# Shaping an antibody interface on an Aeromonas DUF2314 protein

The antibody Fv studied here covers a surface of loops and strands on a DUF2314 domain-containing protein from Aeromonas. The loops mix acidic side chains with prolines and phenylalanines, while the adjoining strands present aromatic and basic residues. The structures are models, so read every effect on binding as a prediction rather than a measurement.

Target sequence: MKPYKLTNAEEKAAAFPNTFKLPDAEARASLGPGIYAKLGFEPCIENCPTERMWVLVLNRLEGQPYLYEGILKNDPEFFPPEMLSCYDVVHFSPEHILDILRP

Starting design: VH: EVQLVQSGAEVKKPGASVKVSCKASGYTNTNYSIHWVRQAPGQGLEWIGYIPLIYGTTTYRRKFQGRVTMTADTSTSTVYMELSSLRSEDTAVYYCARNDTDTGAFDYWGQGTLVTVSS VL: DVQVTQSPSSLSASVGDRVTITCRSSQSEDPGILALELSWYLHKPGKAPQLLIYEGSNRASGVPDRFSGSGSGTDFTLTISSLQPEDFATYYCQQDIGRQYTFGQGTKVEIK

Co-folded model of the target and the binder:
Amino acid sequence: MKPYKLTNAEEKAAAFPNTFKLPDAEARASLGPGIYAKLGFEPCIENCPTERMWVLVLNRLEGQPYLYEGILKNDPEFFPPEMLSCYDVVHFSPEHILDILRP
Amino acid sequence: EVQLVQSGAEVKKPGASVKVSCKASGYTNTNYSIHWVRQAPGQGLEWIGYIPLIYGTTTYRRKFQGRVTMTADTSTSTVYMELSSLRSEDTAVYYCARNDTDTGAFDYWGQGTLVTVSS
Amino acid sequence: DVQVTQSPSSLSASVGDRVTITCRSSQSEDPGILALELSWYLHKPGKAPQLLIYEGSNRASGVPDRFSGSGSGTDFTLTISSLQPEDFATYYCQQDIGRQYTFGQGTKVEIK
Repeated sequence: MKPYKLTNAEEKAAAFPNTFKLPDAEARASLGPGIYAKLGFEPCIENCPTERMWVLVLNRLEGQPYLYEGILKNDPEFFPPEMLSCYDVVHFSPEHILDILRP
Repeated sequence: EVQLVQSGAEVKKPGASVKVSCKASGYTNTNYSIHWVRQAPGQGLEWIGYIPLIYGTTTYRRKFQGRVTMTADTSTSTVYMELSSLRSEDTAVYYCARNDTDTGAFDYWGQGTLVTVSS
Repeated sequence: DVQVTQSPSSLSASVGDRVTITCRSSQSEDPGILALELSWYLHKPGKAPQLLIYEGSNRASGVPDRFSGSGSGTDFTLTISSLQPEDFATYYCQQDIGRQYTFGQGTKVEIK
């Protein structure tokens, strides 16, 4: 069991279209190694807020259930280190991407 | 309308301890972190540490490790920062601030608490 | 620990001037993300600090359009496009890396 679930950014953007914008679906589907994706990490603990953090993409997986494999590049404030730490592996898909950084 | 209200000014002698409170109100969720930041006379802002109220790890700036303790009372939404073995260099205005989980920045600040350490 | 160095330490300017303050991080690892962990604050004597810019370039709620943040790698800039009387204050950048939060030493903006 993962200590978190990822925010569905597509659902969030649909719910708040005037105040929340996503990168284009094409951009979100075309990430590769070296690109950063911002994801929402929802702790599986009652009353804990979502923490938005950056993941460095390492691989495309070409399969279900996830398209991307990356590593977390922020140090979580709301997760103890044994549950989620910088450099932990994160699997995600285009619907989870809140923002993109192309260095 | 988020508000952070701090306890009043304190005068202490070297070697003593001080405990400053920060009461939060106006929040829509119950888990957040409170950071403590101080400013000594003629100096810039200096981060001390933070405490997440329910889940996470309390973290101190390494300079203060062993002298600072942060605690929380979730029933009153109040956070405390205790600094021990006070020195004259600890004279400062101490602020509490909320870290916003969306931005990672301090969006709300308390009014400040002056702590004076004099012999 | 990461050091964050501001320049200049003080400046004098007139209302209407364009003001630029720079901030440099000593951390060079992952420079593409360092901007996203950088914020700017305004501080006036007797008042609490006020958030101006987060994630390098986003204005906080209620902050006027004359404030902008930019930068990449280890170098970041706060710009005030047309200085107003209420903008005379000390400005701080702040960066959070490795669960440690570091403020720059501050830039005092004074009326000429």

Numbering is sequential along each chain. Antibody residues are labeled VH or VL, and unlabeled residues belong to the target. Each round makes a replacement in the parent, the best design so far.

## Round 1: VH Y55M

VH Tyr55, in CDR-H2, lies against a nonpolar patch formed by Ile45, Cys48, Phe78, Pro80 and Met83. With methionine in its place, predicted binding is essentially unchanged.

Methionine covers most of the same patch, trading Phe78 for Pro43, which suggests that a flexible hydrophobic chain can stand in for the ring. The parent keeps tyrosine.

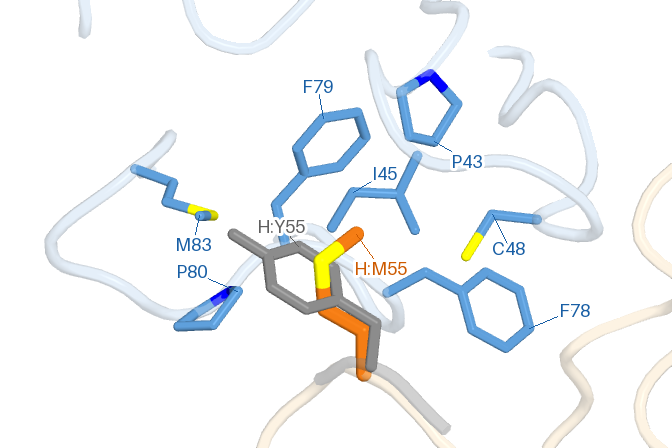
VH Y55M is shown with the old side chain gray, the new one orange and target residues, including Ile45, Phe78 and Pro80, blue. The close-ups each come from a single predicted structure, whose polar contacts are dashed; some don't hold up in repeat predictions, and the text doesn't count them.

## Round 2: VL Y101R

In CDR-L3, VL Tyr101 forms a hydrogen bond with Glu77. Replacing it with arginine makes predicted binding far stronger, and this variant becomes the parent.

Arginine forms a salt bridge with Glu77, and CDR-H2 gains some nonpolar contacts while VH loses others with Phe78. Glu77 previously met only hydrogen-bonding and packing partners, so supplying an opposite charge probably accounts for much of the gain.

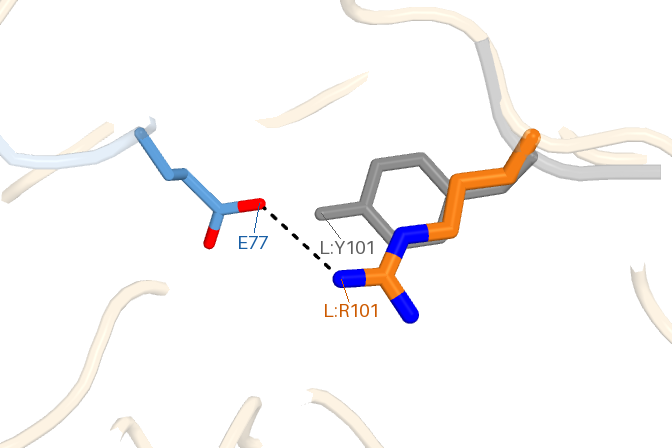
VL Y101R is shown with target Glu77.

## Round 3: VL E37L

VL Glu37, in CDR-L1, is hydrogen-bonded to Asn74. Leucine here is expected to help, and it is carried forward.

The new side chain only grazes Lys73 and Asn74. A plausible explanation is that removing a negative charge near Asp75, while retaining bulk, is worth more than the lost hydrogen bond.

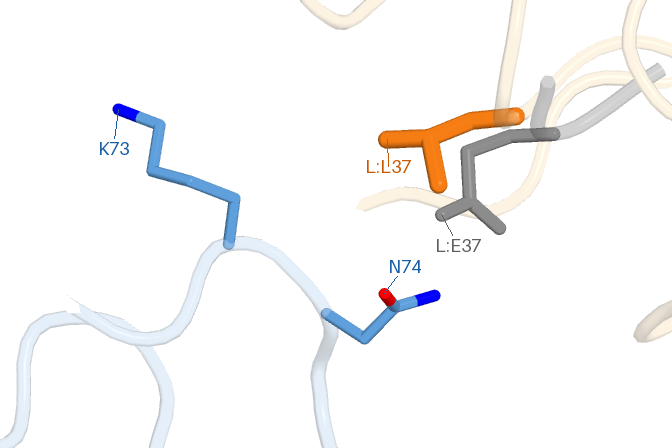
VL E37L is shown beside target Lys73 and Asn74.

## Round 4: VL I97N

VL Ile97, in CDR-L3, makes only glancing contact with Asp75. The asparagine variant is far less likely to bind, by the model, so isoleucine stays.

Asparagine finds no lasting partner on the target, and neighboring VL Gly98 loses its backbone hydrogen bond to Asp75. The nonpolar side chain may therefore support the loop shape that positions this backbone.

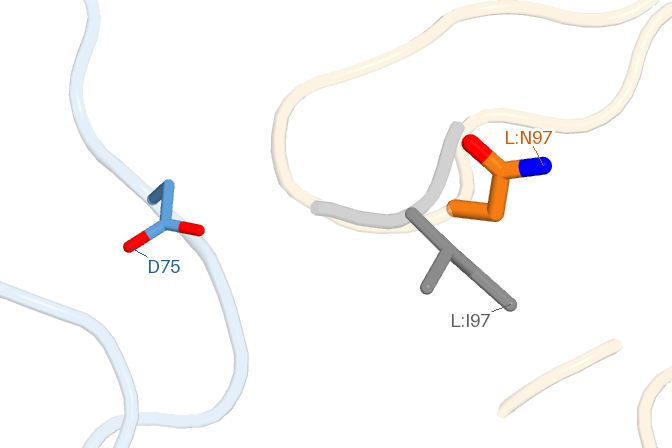
VL I97N is shown near target Asp75.

## Round 5: VL L37S

VL Leu37 sits at the edge of the interface, brushing Lys73 and Asn74. Shortening it to serine is predicted to destabilize the complex greatly, and leucine is retained.

Serine makes no consistent target contact. Losing such light contacts hardly explains so large an effect, but leucine may fill space or brace CDR-L1 in a way that a small polar residue cannot.

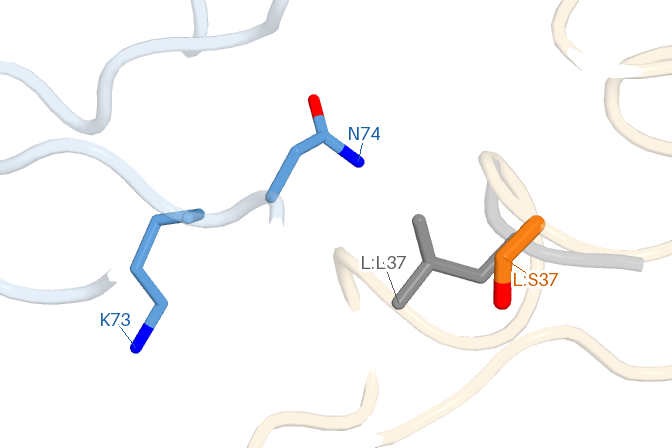
VL L37S is shown with target Lys73 and Asn74.

## Round 6: VL D30E

VL Asp30, in CDR-L1, forms a salt bridge with Lys73 and a hydrogen bond with Tyr87. Lengthening it to glutamate leaves predicted binding about the same.

Glutamate keeps the salt bridge but gives up Tyr87, suggesting that charge matters more here than exact reach. Aspartate remains in the parent.

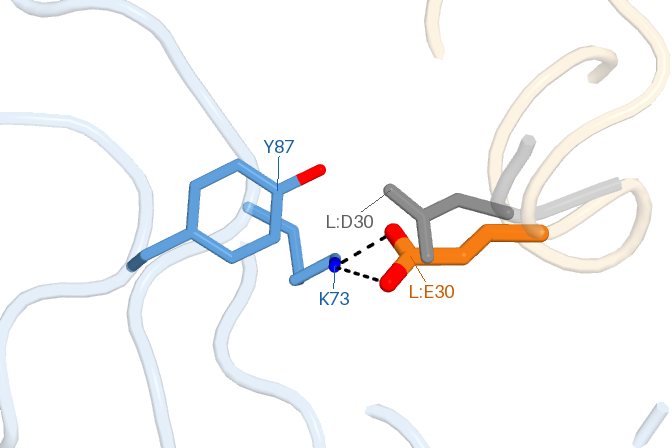
VL D30E is shown with target Lys73 and Tyr87.

## Round 7: VL I33T

VL Ile33, also in CDR-L1, rests against Tyr36, Trp54 and Lys73, and its backbone hydrogen-bonds to Tyr36. Predicted binding is improved with threonine, which joins the parent.

Threonine preserves the backbone bond and the Lys73 contact but loses the aromatic packing. Nearby, VL Glu29 gains a salt bridge with Lys73 and a hydrogen bond with Tyr87. The smaller, more polar residue may let the loop settle more favorably, even though VL Glu55 now lies near the like-charged Asp99.

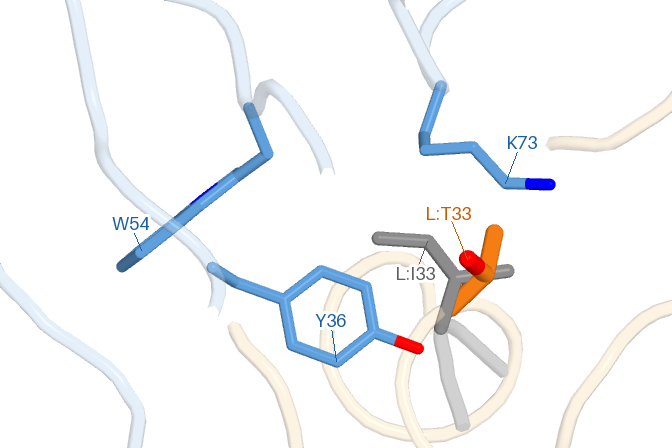
VL I33T is shown among target Tyr36, Trp54 and Lys73.

## Round 8: VL E55M

VL Glu55, in CDR-L2, pairs with Lys38, touches and hydrogen-bonds to Trp54, and sits close to Asp99. Methionine is expected to hurt, so the parent keeps glutamate.

Only the packing against Trp54 survives at this position. The salt bridge and hydrogen bond apparently outweigh any repulsion from Asp99.

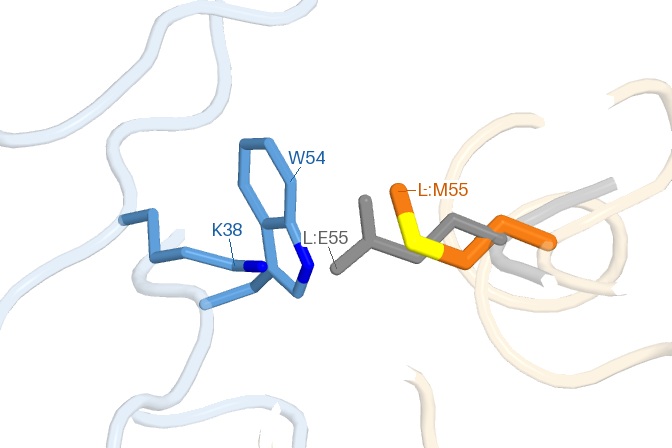
VL E55M is shown with target Lys38 and Trp54.

## Round 9: VH Y50F

The ring of VH Tyr50, in CDR-H2, leans against Glu77. Removing its hydroxyl to give phenylalanine has little effect on predicted binding, and the parent stands.

Phenylalanine also contacts Glu77, so the hydroxyl appears dispensable.

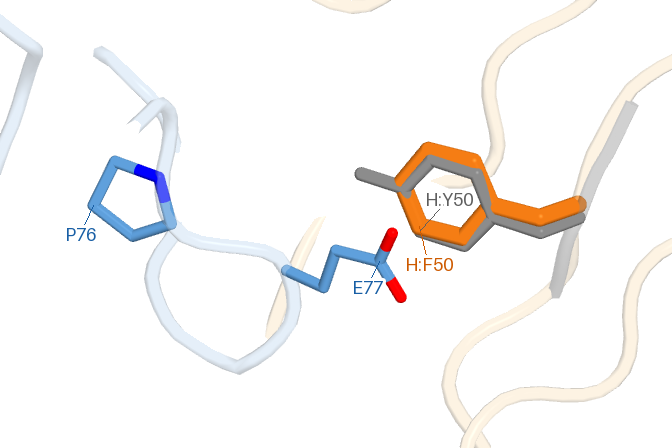
VH Y50F is shown beside target Pro76 and Glu77.

## Round 10: VL L37K

VL Leu37, still in light contact with Lys73 and Asn74, is replaced by lysine. By the model, the variant is about as likely to bind as the parent, which keeps leucine.

Lysine adds a salt bridge with Asp75 and a hydrogen bond to the Lys73 backbone. These may only repay the cost of removing water from its charge. Like leucine, it offers a substantial hydrocarbon portion without negative charge, which could explain why both fare better than glutamate or serine.

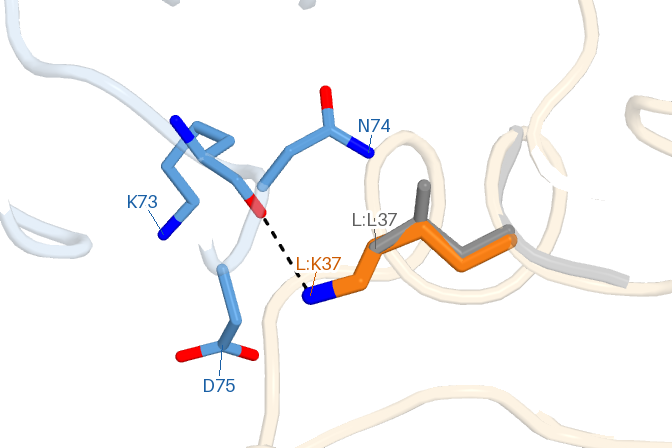
VL L37K is shown with target Lys73, Asn74 and Asp75.

## Round 11: VH Y50I

Isoleucine replaces VH Tyr50, removing the ring that flanks Glu77. Predicted binding is effectively unchanged, and tyrosine stays.

The branched chain still reaches Glu77, and VH Asn99 adds packing against the same residue. Aromaticity does not seem necessary here.

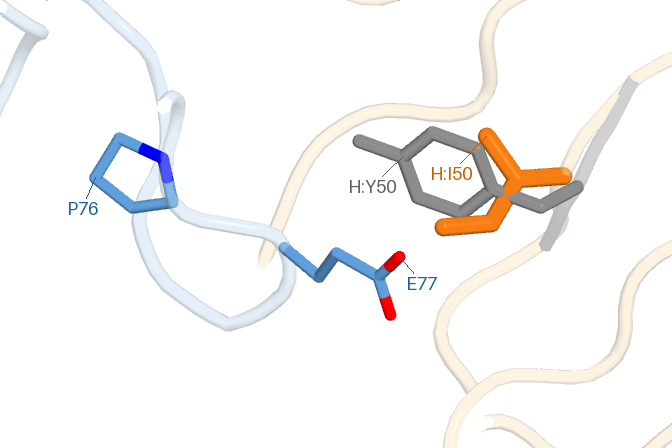
VH Y50I is shown with target Pro76 and Glu77.

## Round 12: VL I97V

VL Ile97, which just reaches Asp75, is trimmed to valine. The replacement is expected neither to help nor to hurt, and it is not adopted.

Valine grazes Asp75 too, and the VL Gly98 backbone bond persists. The contrast with asparagine supports a structural role for a branched nonpolar residue.

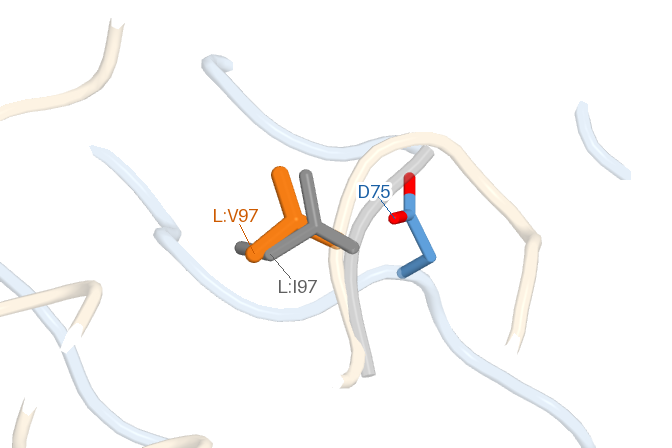
VL I97V is shown near target Asp75.

## Round 13: VH S33N

VH Ser33, in CDR-H1, hydrogen-bonds to Glu77 and touches Phe78. With asparagine, predicted binding stays level, so serine remains.

Asparagine keeps these contacts and also bonds to the Glu77 backbone. An added hydrogen bond may gain little when it merely replaces one to water.

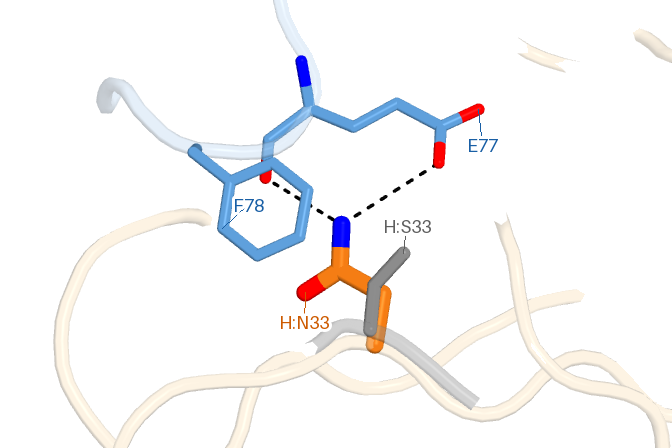
VH S33N is shown with target Glu77 and Phe78.

## Round 14: VH Y50H

VH Tyr50, alongside Glu77, becomes the smaller, polar histidine. The complex is predicted to be about as stable as before, and the parent is retained.

Histidine maintains the Glu77 contact, although VH Tyr55 loses touch with Pro43, Phe78 and Phe79. VH position 50 seems to accept varied side chains of moderate or large size.

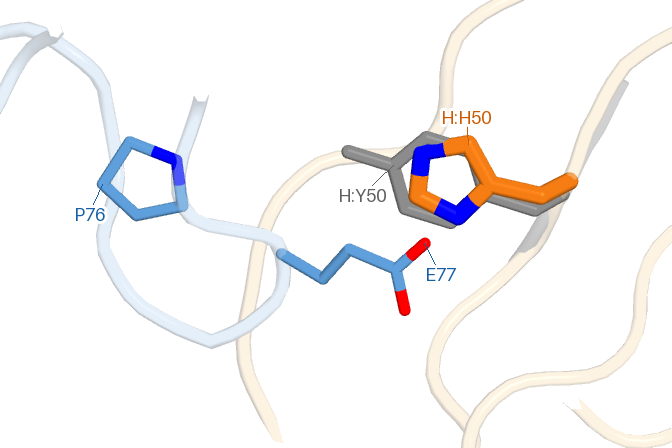
VH Y50H is shown beside target Pro76 and Glu77.

## Round 15: VH N99F

VH Asn99, in CDR-H3, donates a hydrogen bond to Glu77. Phenylalanine leaves predicted binding roughly unchanged and is not carried forward.

Its ring lies against Glu51, Glu77 and Phe78. The hydrogen bond disappears, as do the salt bridges from VL Arg101 to Glu77 and from VH Asp102 to Lys38. Broader packing probably offsets these polar losses.

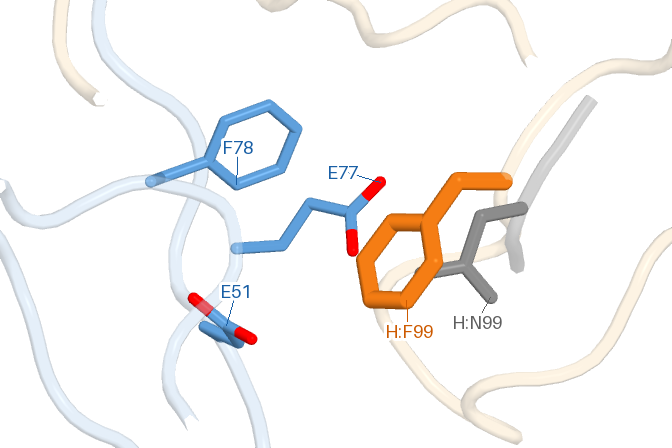
VH N99F is shown among target Glu51, Glu77 and Phe78.

## What this target favors

The best design in the series carries VL I33T, E37L and Y101R. Its predicted binding is far stronger than that of the starting design, and its interface is modeled with confidence.

Final design: VH: EVQLVQSGAEVKKPGASVKVSCKASGYTNTNYSIHWVRQAPGQGLEWIGYIPLIYGTTTYRRKFQGRVTMTADTSTSTVYMELSSLRSEDTAVYYCARNDTDTGAFDYWGQGTLVTVSS VL: DVQVTQSPSSLSASVGDRVTITCRSSQSEDPGTLALLLSWYLHKPGKAPQLLIYEGSNRASGVPDRFSGSGSGTDFTLTISSLQPEDFATYYCQQDIGRQRTFGQGTKVEIK

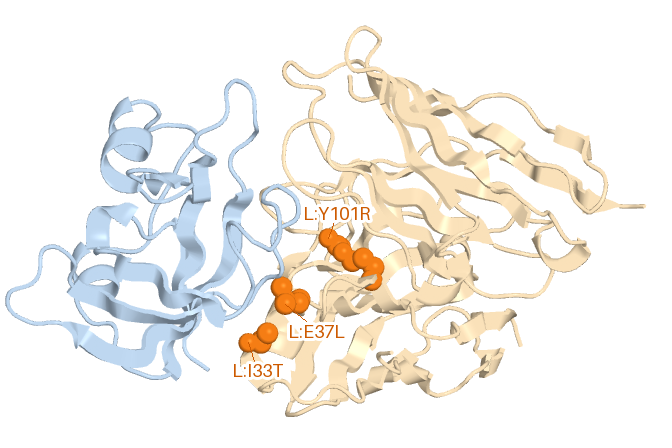
The final complex is shown with the target pale blue, the binder pale orange and side chains that differ from the start as orange spheres.

The predictions favor a binder that surrounds Glu77, with arginine at VL 101 and hydrogen-bonding side chains at VH 33, 35 and 99, although packing can substitute at VH 99. They also favor acidic partners for the target's basic residues: VL Glu29 and VL Asp30 for Lys73, VL Glu55 for Lys38, and VH Asp102 for Lys38 and Arg52.

In the models, a large hydrophobic residue at VH 55 covers the patch around Ile45 and Pro80, while VL Leu36 covers Tyr36, Trp54 and Leu101. VH 50 is tolerant. Threonine is preferred to isoleucine at VL 33, leucine or lysine suits VL 37, and isoleucine or valine suits VL 97.

The predictions argue against serine or glutamate at VL 37, asparagine at VL 97, and trading the charge of VL Glu55 for methionine. The largest predicted losses arise at side chains that scarcely meet the target, so light contact does not mean that a position is free to change.